Reading a minibinder's interface with a phage protein

The target is a phage protein, or possibly one domain of it. Its binding site combines helical surface with neighbouring loops and mixes hydrophobic, polar and charged side chains.

Target sequence: MKENKVITLIIGENEINFEPNIIAYNSMINDMTMDNKIVPIVTYLRRIVWPASKAALDELLQIPGAAMQMVERVNAEYAPKLDIEIKN

Starting binder, a helical minibinder of 77 residues: SRRIYFRLLRELIKEKGYKLLSELSSREINQLFNDFLFYVGRKLGMSEKQLGDNYDEIKDAFDEYVEIVVEAERRAQ

Folding the sequences together gives this model.
């Protein structure tokens, strides 16, 4: 059994704990369209946030661009860039 | 539906050996939910896409069951 990674963001005075999982992550990616990106991102953040951080998250989400900035930082840790090479 | 999720969660909790849900930390509860997602997939033959499509329903059932059991444990004290 492998424990999920807990990712903690510090945003001003707020400490927000997220615990991503692959089901929620892939659902976010699968739901994104050219015309609708923010709703899947907000849904994802709300799915993976710890209950104790939920109120702080909901308050921060009222700030334009906050969802994008938070998910970018969470994904930098959860879905890091891979060093991919092609074998001849 | 909800009744099936409750039965599966009860089975999973028993397999993990937890005696009291009220004694679990937030991290342990979140881990239990993550384990429950995959358990549901295995037991009901749901794909990852189906789990994602039903994520909130599964989470609502999980949260309800945990609340019911924790409340019952506290009253037994």
């Amino acid at each position: 059994m492998k424990e999920n990674k807990v990712i903690t963001l510090i945003i001003g005075e707020n400490e927000i704990n997220f615990e991503p999982n692959i089901i929620a992550y892939n659902s976010m990616i699968n739901d994104m369209t050219m015309d609708n990106k923010i709703v899947p991102i907000v849904t994802y953040l709300r799915r993976i946030v710890w209950p104790a951080s939920k109120a702080a998250l909901d308050e921060l989400l009222q700030i334009p661009g906050a969802a994008m900035q938070m998910v970018e930082r969470v994904n930098a840790e959860y879905a890091p860039k891979l060093d991919i090479e092609i074998k001849n | 539906s909800r009744r099936i999720y409750f039965r599966l969660l009860r089975e999973l909790i028993k397999e993990k050996g937890y005696k009291l849900l009220s004694e679990l930390s937030s991290r342990e509860i979140n881990q239990l939910f993550n384990d429950f997602l995959f358990y549901v997939g295995r037991k009901l033959g749901m794909s990852e896409k189906q789990l994602g499509d039903n994520y909130d329903e599964i989470k609502d059932a999980f949260d309800e069951y945990v609340e019911i059991v924790v409340e019952a444990e506290r009253r037994a004290q």

The binder meets this site with its second and third helices. All structures and binding effects described here are computational predictions, not laboratory measurements. Each step makes substitutions in the current lead, the best design so far, and is judged against it.

Step 1. Q: On binder helix 3, E48 rests against target I23, and D56 forms a salt bridge with target R47. Is E48S+D56I likely to gain or lose affinity? A: It is predicted to lose a great deal, so the starting design stays. The binder cannot be placed reliably on the target. Serine has less reach and isoleucine cannot pair with arginine's charge, so either substitution could be responsible.

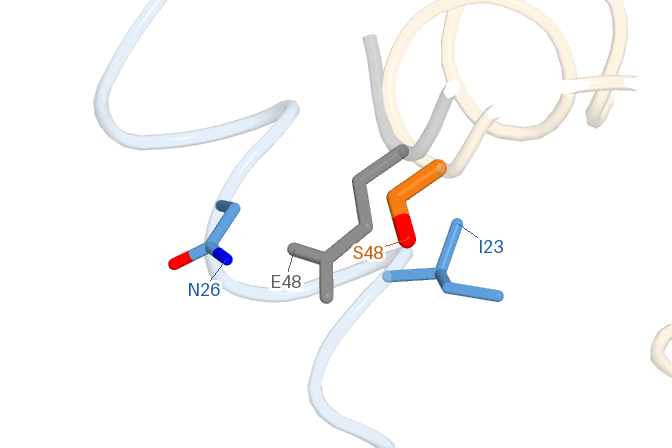
Binder E48S is shown near target I23 and N26, with the old side chain gray, the new one orange and target residues blue. Dashes in these pictures mark polar contacts in a single prediction; the text follows the consensus of the predictions, so the two can differ.

Step 2. Q: Binder K16, on helix 1, has no lasting target contact, while L51, on helix 3, touches target I23. How would binding shift with K16Y+L51W? A: It is predicted to weaken, and the pair is dropped. Y16 reaches target M1 and W51 still meets target I23, but binder E48 loses its contact with I23. The bulky indole may crowd that shared patch.

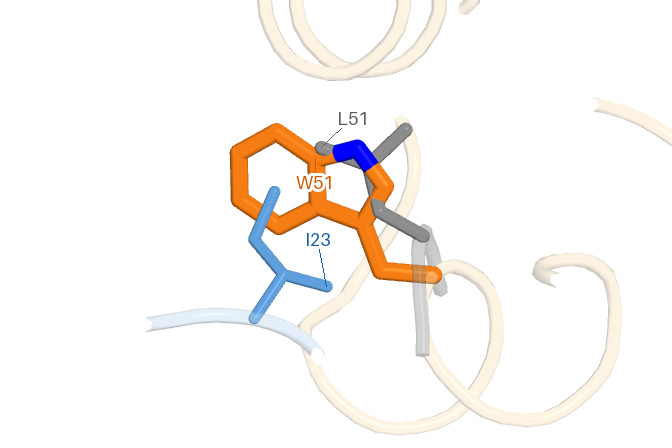
Binder L51W is shown beside target I23.

Step 3. Q: On binder helix 2, N30 lies against target E19, and L37 against target I23. Is the binder worse than the current lead after N30Q+L37E? A: Yes, it is predicted to bind far worse, and neither is kept. No dependable bound arrangement emerges. A carboxylate beside hydrophobic I23 is a plausible cause, though the longer amide at binder position 30 may contribute.

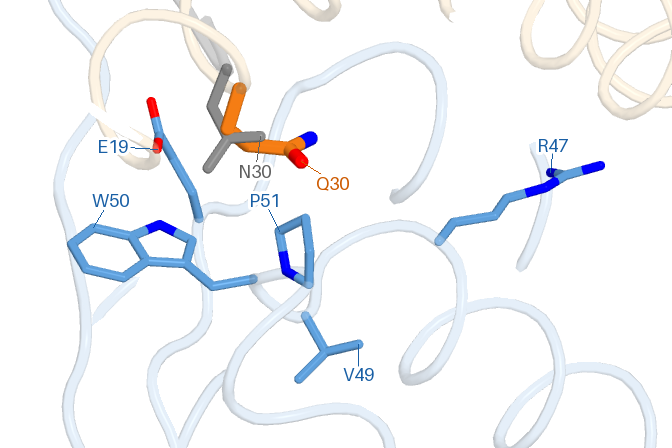
Binder N30Q is shown with target E19, R47, V49, W50 and P51.

Step 4. Q: On binder helix 3, G52 grazes target I23, S27 and R47, while Y55 hydrogen-bonds to target N21 and lies against I23, A24 and R47. Which way does affinity move with G52I+Y55Q? A: Sharply downward in the prediction, so the current lead stands. The modelled complex becomes uncertain. Glutamine lacks the ring's broad packing surface, and isoleucine may not fit where glycine sits.

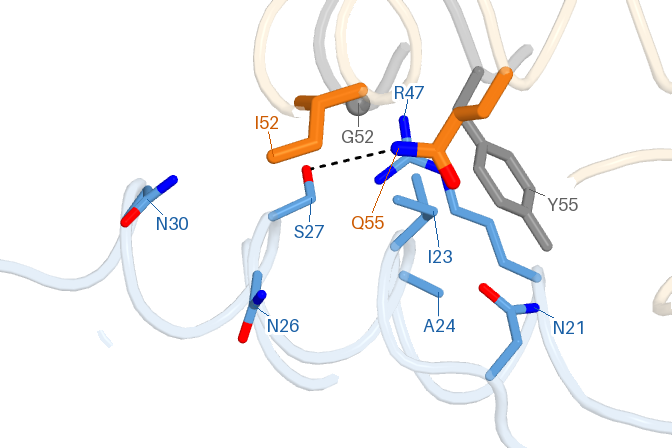
Binder G52I+Y55Q is shown among target residues including N21, I23, A24, S27 and R47.

Step 5. Q: Binder K16 makes no consistent contact, and G52 only skims target I23, S27 and R47. After K16E+G52A, does the binder bind more or less avidly? A: Less avidly, the prediction suggests, and both are discarded. E16 remains unengaged, A52 skims the same residues, and binder S26 gains contact with target W50. These contacts do not explain the decline.

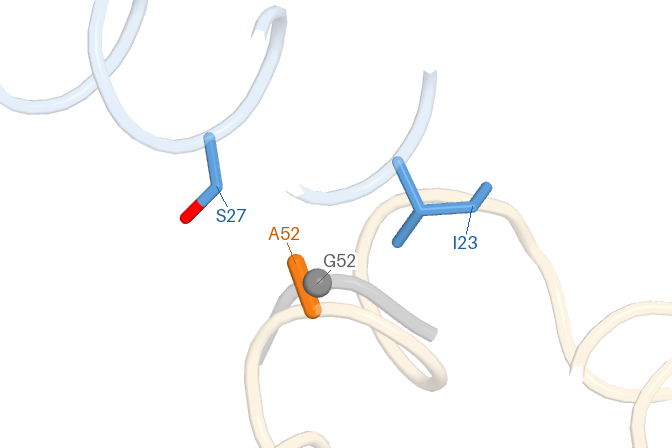
Binder G52A is shown near target I23 and S27.

Step 6. Q: Binder S26, on helix 2, has no regular partner on the target. Is S26D better, worse or the same for binding? A: Predicted binding is about the same, so the current lead keeps its serine. D26 finds no steady partner either, which may be why it matters little here. Elsewhere, binder Q31 meets target E3 and binder F38 meets target M1, without evident benefit.

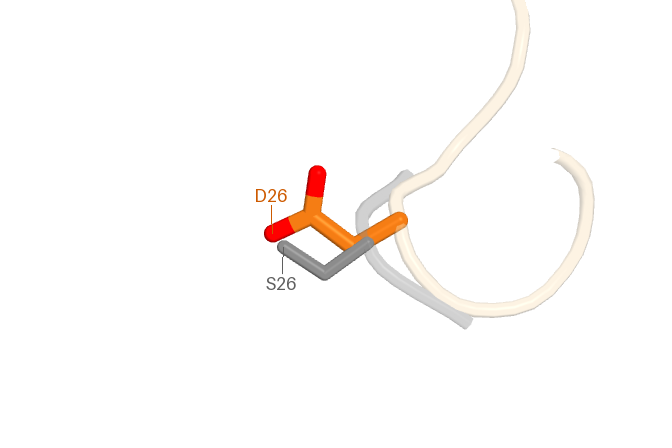
Binder S26D is shown with no target residue close enough to draw.

Step 7. Q: Binder N30 touches target E19 from helix 2. Is N30M likely to gain or lose affinity? A: It is predicted to gain, and this variant becomes the current lead. M30 retains the E19 contact and extends to target I48, W50 and P51. Binder S26 also meets target W50, while binder F38 leaves target I22. Methionine's flexible, nonpolar chain probably suits this hydrophobic patch better than a short polar amide does.

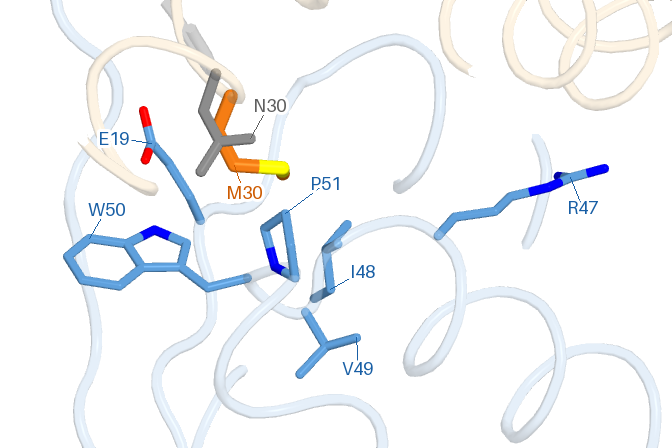
Binder N30M is shown among target residues including E19, I48, W50 and P51.

Step 8. Q: Binder F38, on helix 2, leans on target I23, while binder Y55 hydrogen-bonds to target N21 and covers I23, A24 and R47. How would binding shift with F38V+Y55H? A: It is expected to weaken greatly, and the pair is set aside. No trustworthy binding geometry is found. Shrinking both aromatic residues may strip too much packing from around target I23.

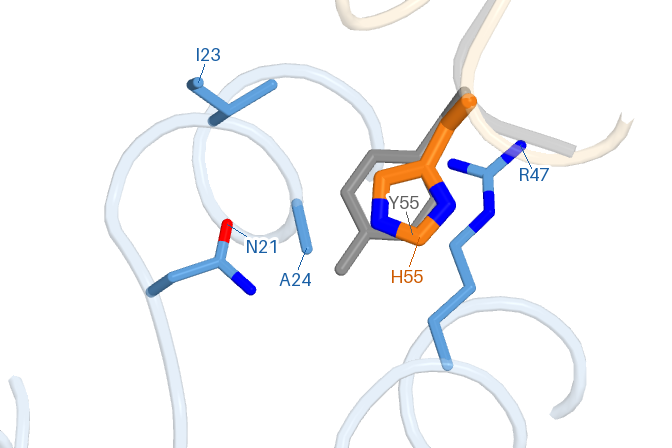
Binder Y55H is shown with target N21, I23, A24 and R47.

Step 9. Q: Binder R27, on helix 2, forms a salt bridge with target E3, hydrogen-bonds to the N4 backbone and touches V6 and W50. Binder Y55 engages target N21, I23, A24 and R47. Is the binder worse after R27K+Y55R? A: Yes, far worse by prediction, so neither is retained. Its placement becomes unreliable. Lysine preserves charge but may not reproduce arginine's hydrogen bonds, and R55 may be repelled by target R47.

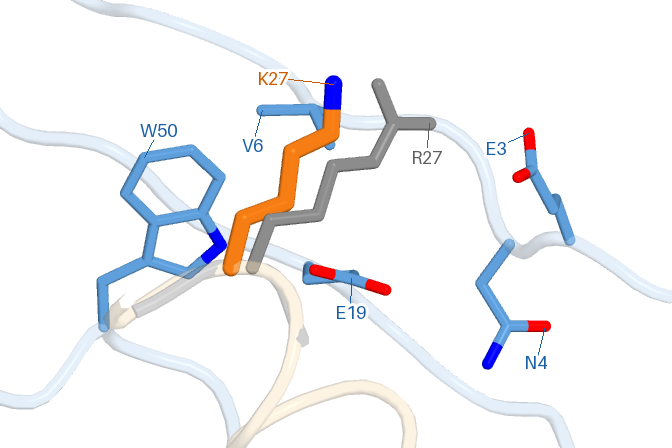
Binder R27K, laid onto the earlier design's pose, is shown with target E3, N4, V6, E19 and W50.

Step 10. Q: Binder S26 now touches target W50, and binder L37 sits against target I23. Which way does affinity move with S26D+L37M? A: Upward in the prediction, and both enter the current lead. D26 contacts target W50 and P51 and hydrogen-bonds to the A52 backbone, while M37 keeps the I23 contact. Binder N34 loses its bond to target N21, and binder E48 leaves target I23. Unlike in step 6, binder M30 is present and may help position the aspartate, though L37M could also supply the gain.

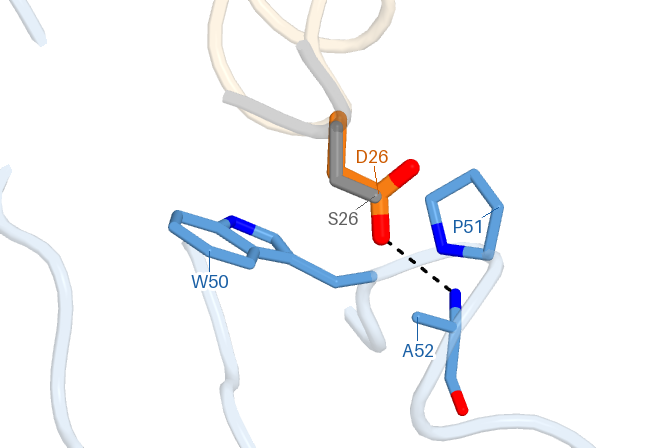
Binder S26D is shown with target W50, P51 and A52.

Step 11. Q: Binder D26 engages target W50, P51 and A52, and binder M30 lies against target E19, I48, W50 and P51. After D26S+M30N, is binding more or less avid? A: Less avid, as modelled, so D26 and M30 stay. S26 has no stable contact, and N30 keeps only target E19, now with a hydrogen bond. Binder R27 gains a salt bridge to target E19, and binder F38 and E48 regain target I22 and I23, respectively. These additions apparently cannot replace the contacts around target W50.

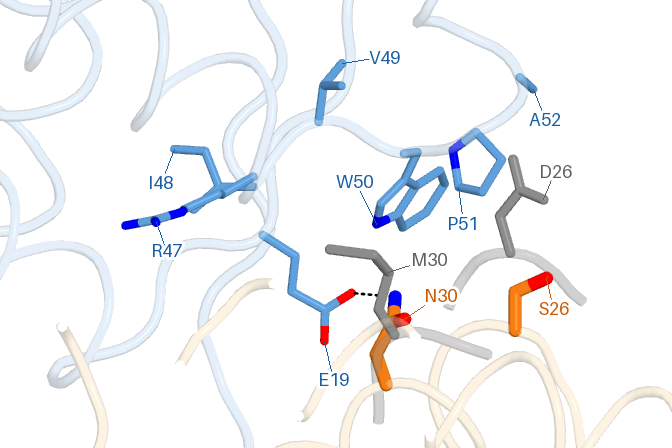
Binder D26S+M30N is shown among target residues including E19, I48, W50, P51 and A52.

Step 12. Q: Binder R27 pairs with target E3 and contacts N4, V6 and W50, while binder D56 pairs with target R47. Is R27L+D56Q better, worse or the same? A: Much worse in predicted binding, leaving the current lead unchanged. The binder has no convincing position on the target. Both salt bridges lose their binder charge, a likely cost that cannot be divided between the substitutions.

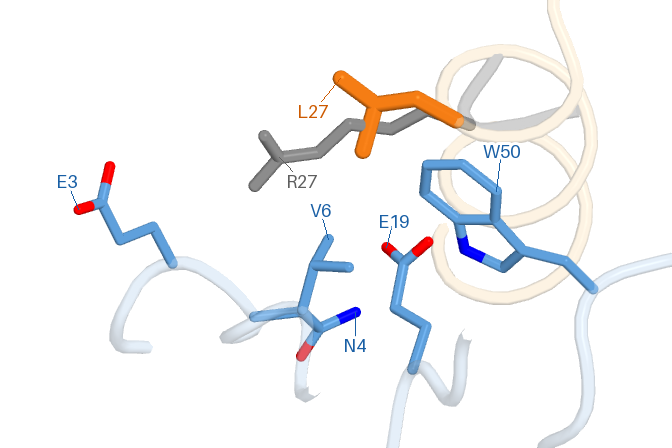
Binder R27L is shown with target E3, N4, V6, E19 and W50.

Step 13. Q: Binder M30 covers target E19, I48, W50 and P51, and binder Y55 meets target N21, I23, A24 and R47. Is M30R+Y55E likely to gain or lose affinity? A: A large loss is predicted, and the pair is rejected. No well-defined complex results. Although the new charges look complementary to target E19 and R47, they probably replace the nonpolar and aromatic packing poorly.

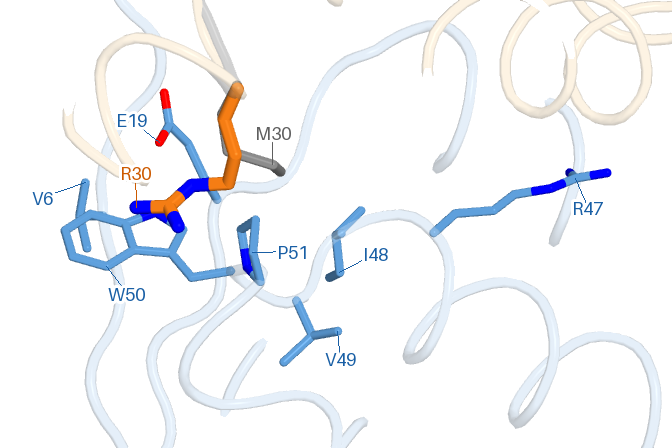
Binder M30R, overlaid on the earlier design's pose, is shown among target residues including E19, I48, W50 and P51.

Step 14. Q: Binder R27 spans target E3, N4, V6 and W50, while binder Y55 sits among target N21, I23, A24 and R47. How would binding shift with R27S+Y55R? A: It is predicted to weaken severely, so neither carries forward. The bound orientation is uncertain. Serine is short and uncharged, but Y55R also appears in step 9 and could account for both losses.

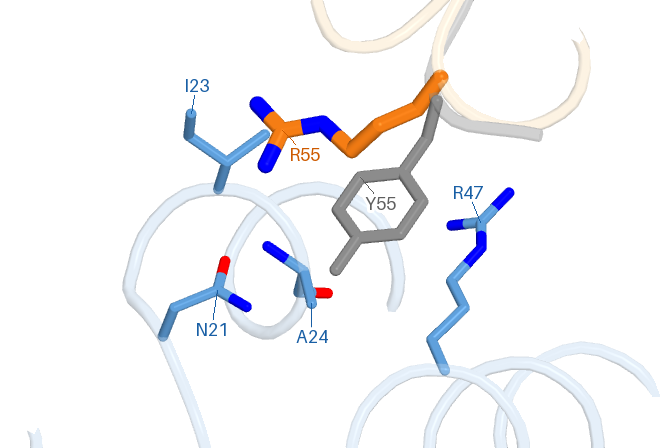
Binder Y55R, overlaid on the earlier design's pose, is shown with target N21, I23, A24 and R47.

Step 15. Q: Binder G52 brushes target I23, S27 and R47, and binder D56 pairs with that same arginine. Is the binder worse after G52Y+D56R? A: Yes, computed binding is far worse, and the current lead holds. The model settles on no reliable fit. Tyrosine may overfill the space at the glycine, while the charge reversal could turn attraction to target R47 into repulsion.

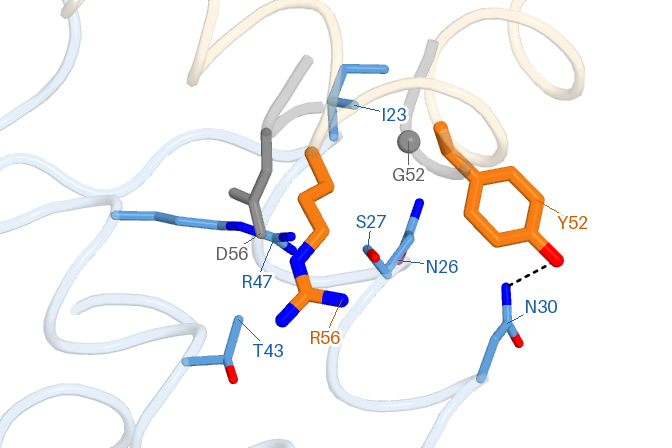
Binder G52Y+D56R is shown among target residues including I23, S27, T43 and R47.

Step 16. Q: On binder helix 3, K59 only just reaches target R47, and Y65 has no persistent target contact. Which way does affinity move with K59L+Y65F? A: Predicted affinity moves upward, and both join the current lead. Neither new residue steadily touches the target. Binder N34 gains a hydrogen bond to target N4, and binder M37 leaves target I23. The contacts offer no clear explanation, though less repulsion near target R47 or better packing within the binder might help.

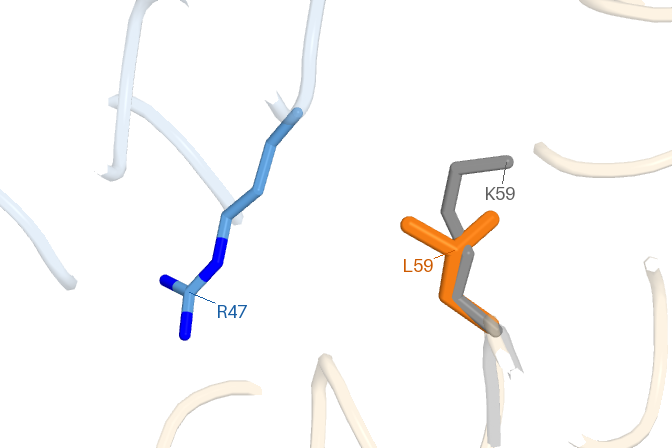
Binder K59L is shown near target R47.

Step 17. Q: Binder F38 and Y55 both touch target I23, and Y55 also contacts target A24 and R47 and hydrogen-bonds to N21. After F38A+Y55F, is binding more or less avid? A: Far less avid, by prediction, so both are dropped. F55 preserves the ring's packing but lacks the hydroxyl that bonds to N21. A38 loses steady contact, and binder N34 loses its bond to target N4. The missing hydroxyl, the missing ring at position 38, or both could be responsible.

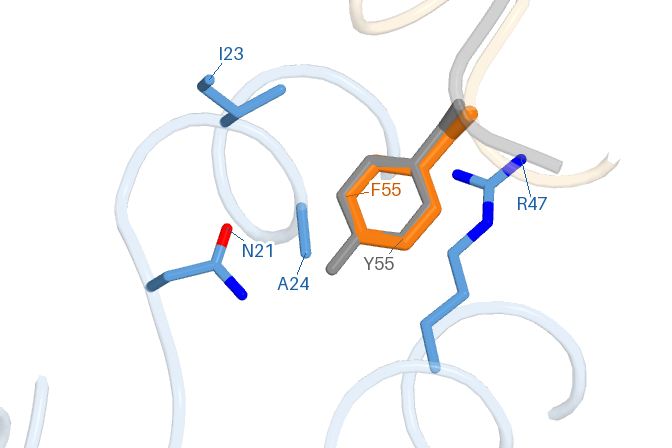
Binder Y55F is shown with target N21, I23, A24 and R47.

Step 18. Q: Binder M30 still rests against target E19, I48, W50 and P51. Is M30N alone better, worse or the same? A: Far worse in predicted binding, so methionine stays. N30 merely grazes target E19, W50 and P51, and binder D26 loses its hold on target P51 and A52. Binder Q31 and E48 gain hydrogen bonds to the target's K2 backbone and N26, respectively, and binder M37 regains target I23, without making up the loss. Methionine seems both to supply packing and to support D26.

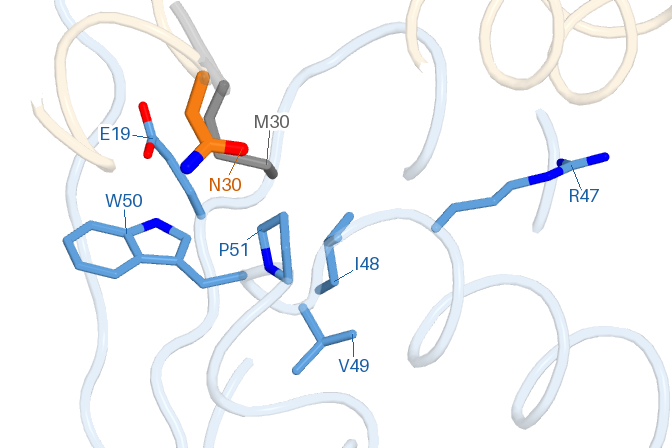
Binder M30N is shown among target residues including E19, I48, W50 and P51.

The best design overall comes from step 16 and carries S26D+N30M+L37M+K59L+Y65F. It is predicted to bind far better than the start, with a confidently modelled interface.

Final sequence: SRRIYFRLLRELIKEKGYKLLSELSDREIMQLFNDFMFYVGRKLGMSEKQLGDNYDEILDAFDEFVEIVVEAERRAQ

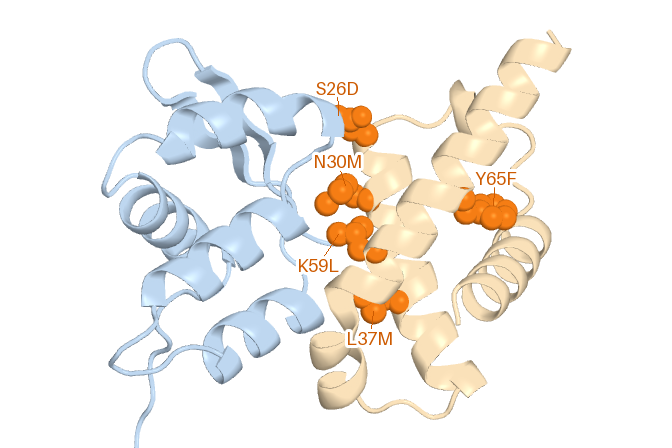
The final complex is shown with the target pale blue, the binder pale orange and side chains that differ from the start as orange spheres.

What does this target want from a binder? On helix 2, the predictions favor a long nonpolar side chain at position 30, where methionine reaches target I48, W50 and P51. This is the clearest preference, because single substitutions test it in both directions. Alongside it, they favor aspartate at 26 to accept a backbone hydrogen bond from target A52, and arginine at 27 to engage target E3 and N4.

Around target I23, the predictions favor hydrophobic packing from binder F38 and L51, a tyrosine at 55 that also bonds to target N21, and a tiny residue at 52. An acidic side chain at 56 complements target R47. These preferences rest on paired substitutions and are less certain individually, as is the value of binder M37, L59 and F65. The changes to avoid, by these predictions, are removing the salt bridges, adding bulk at binder positions 51 and 52, and trading nonpolar or aromatic packing for small, polar or charged side chains.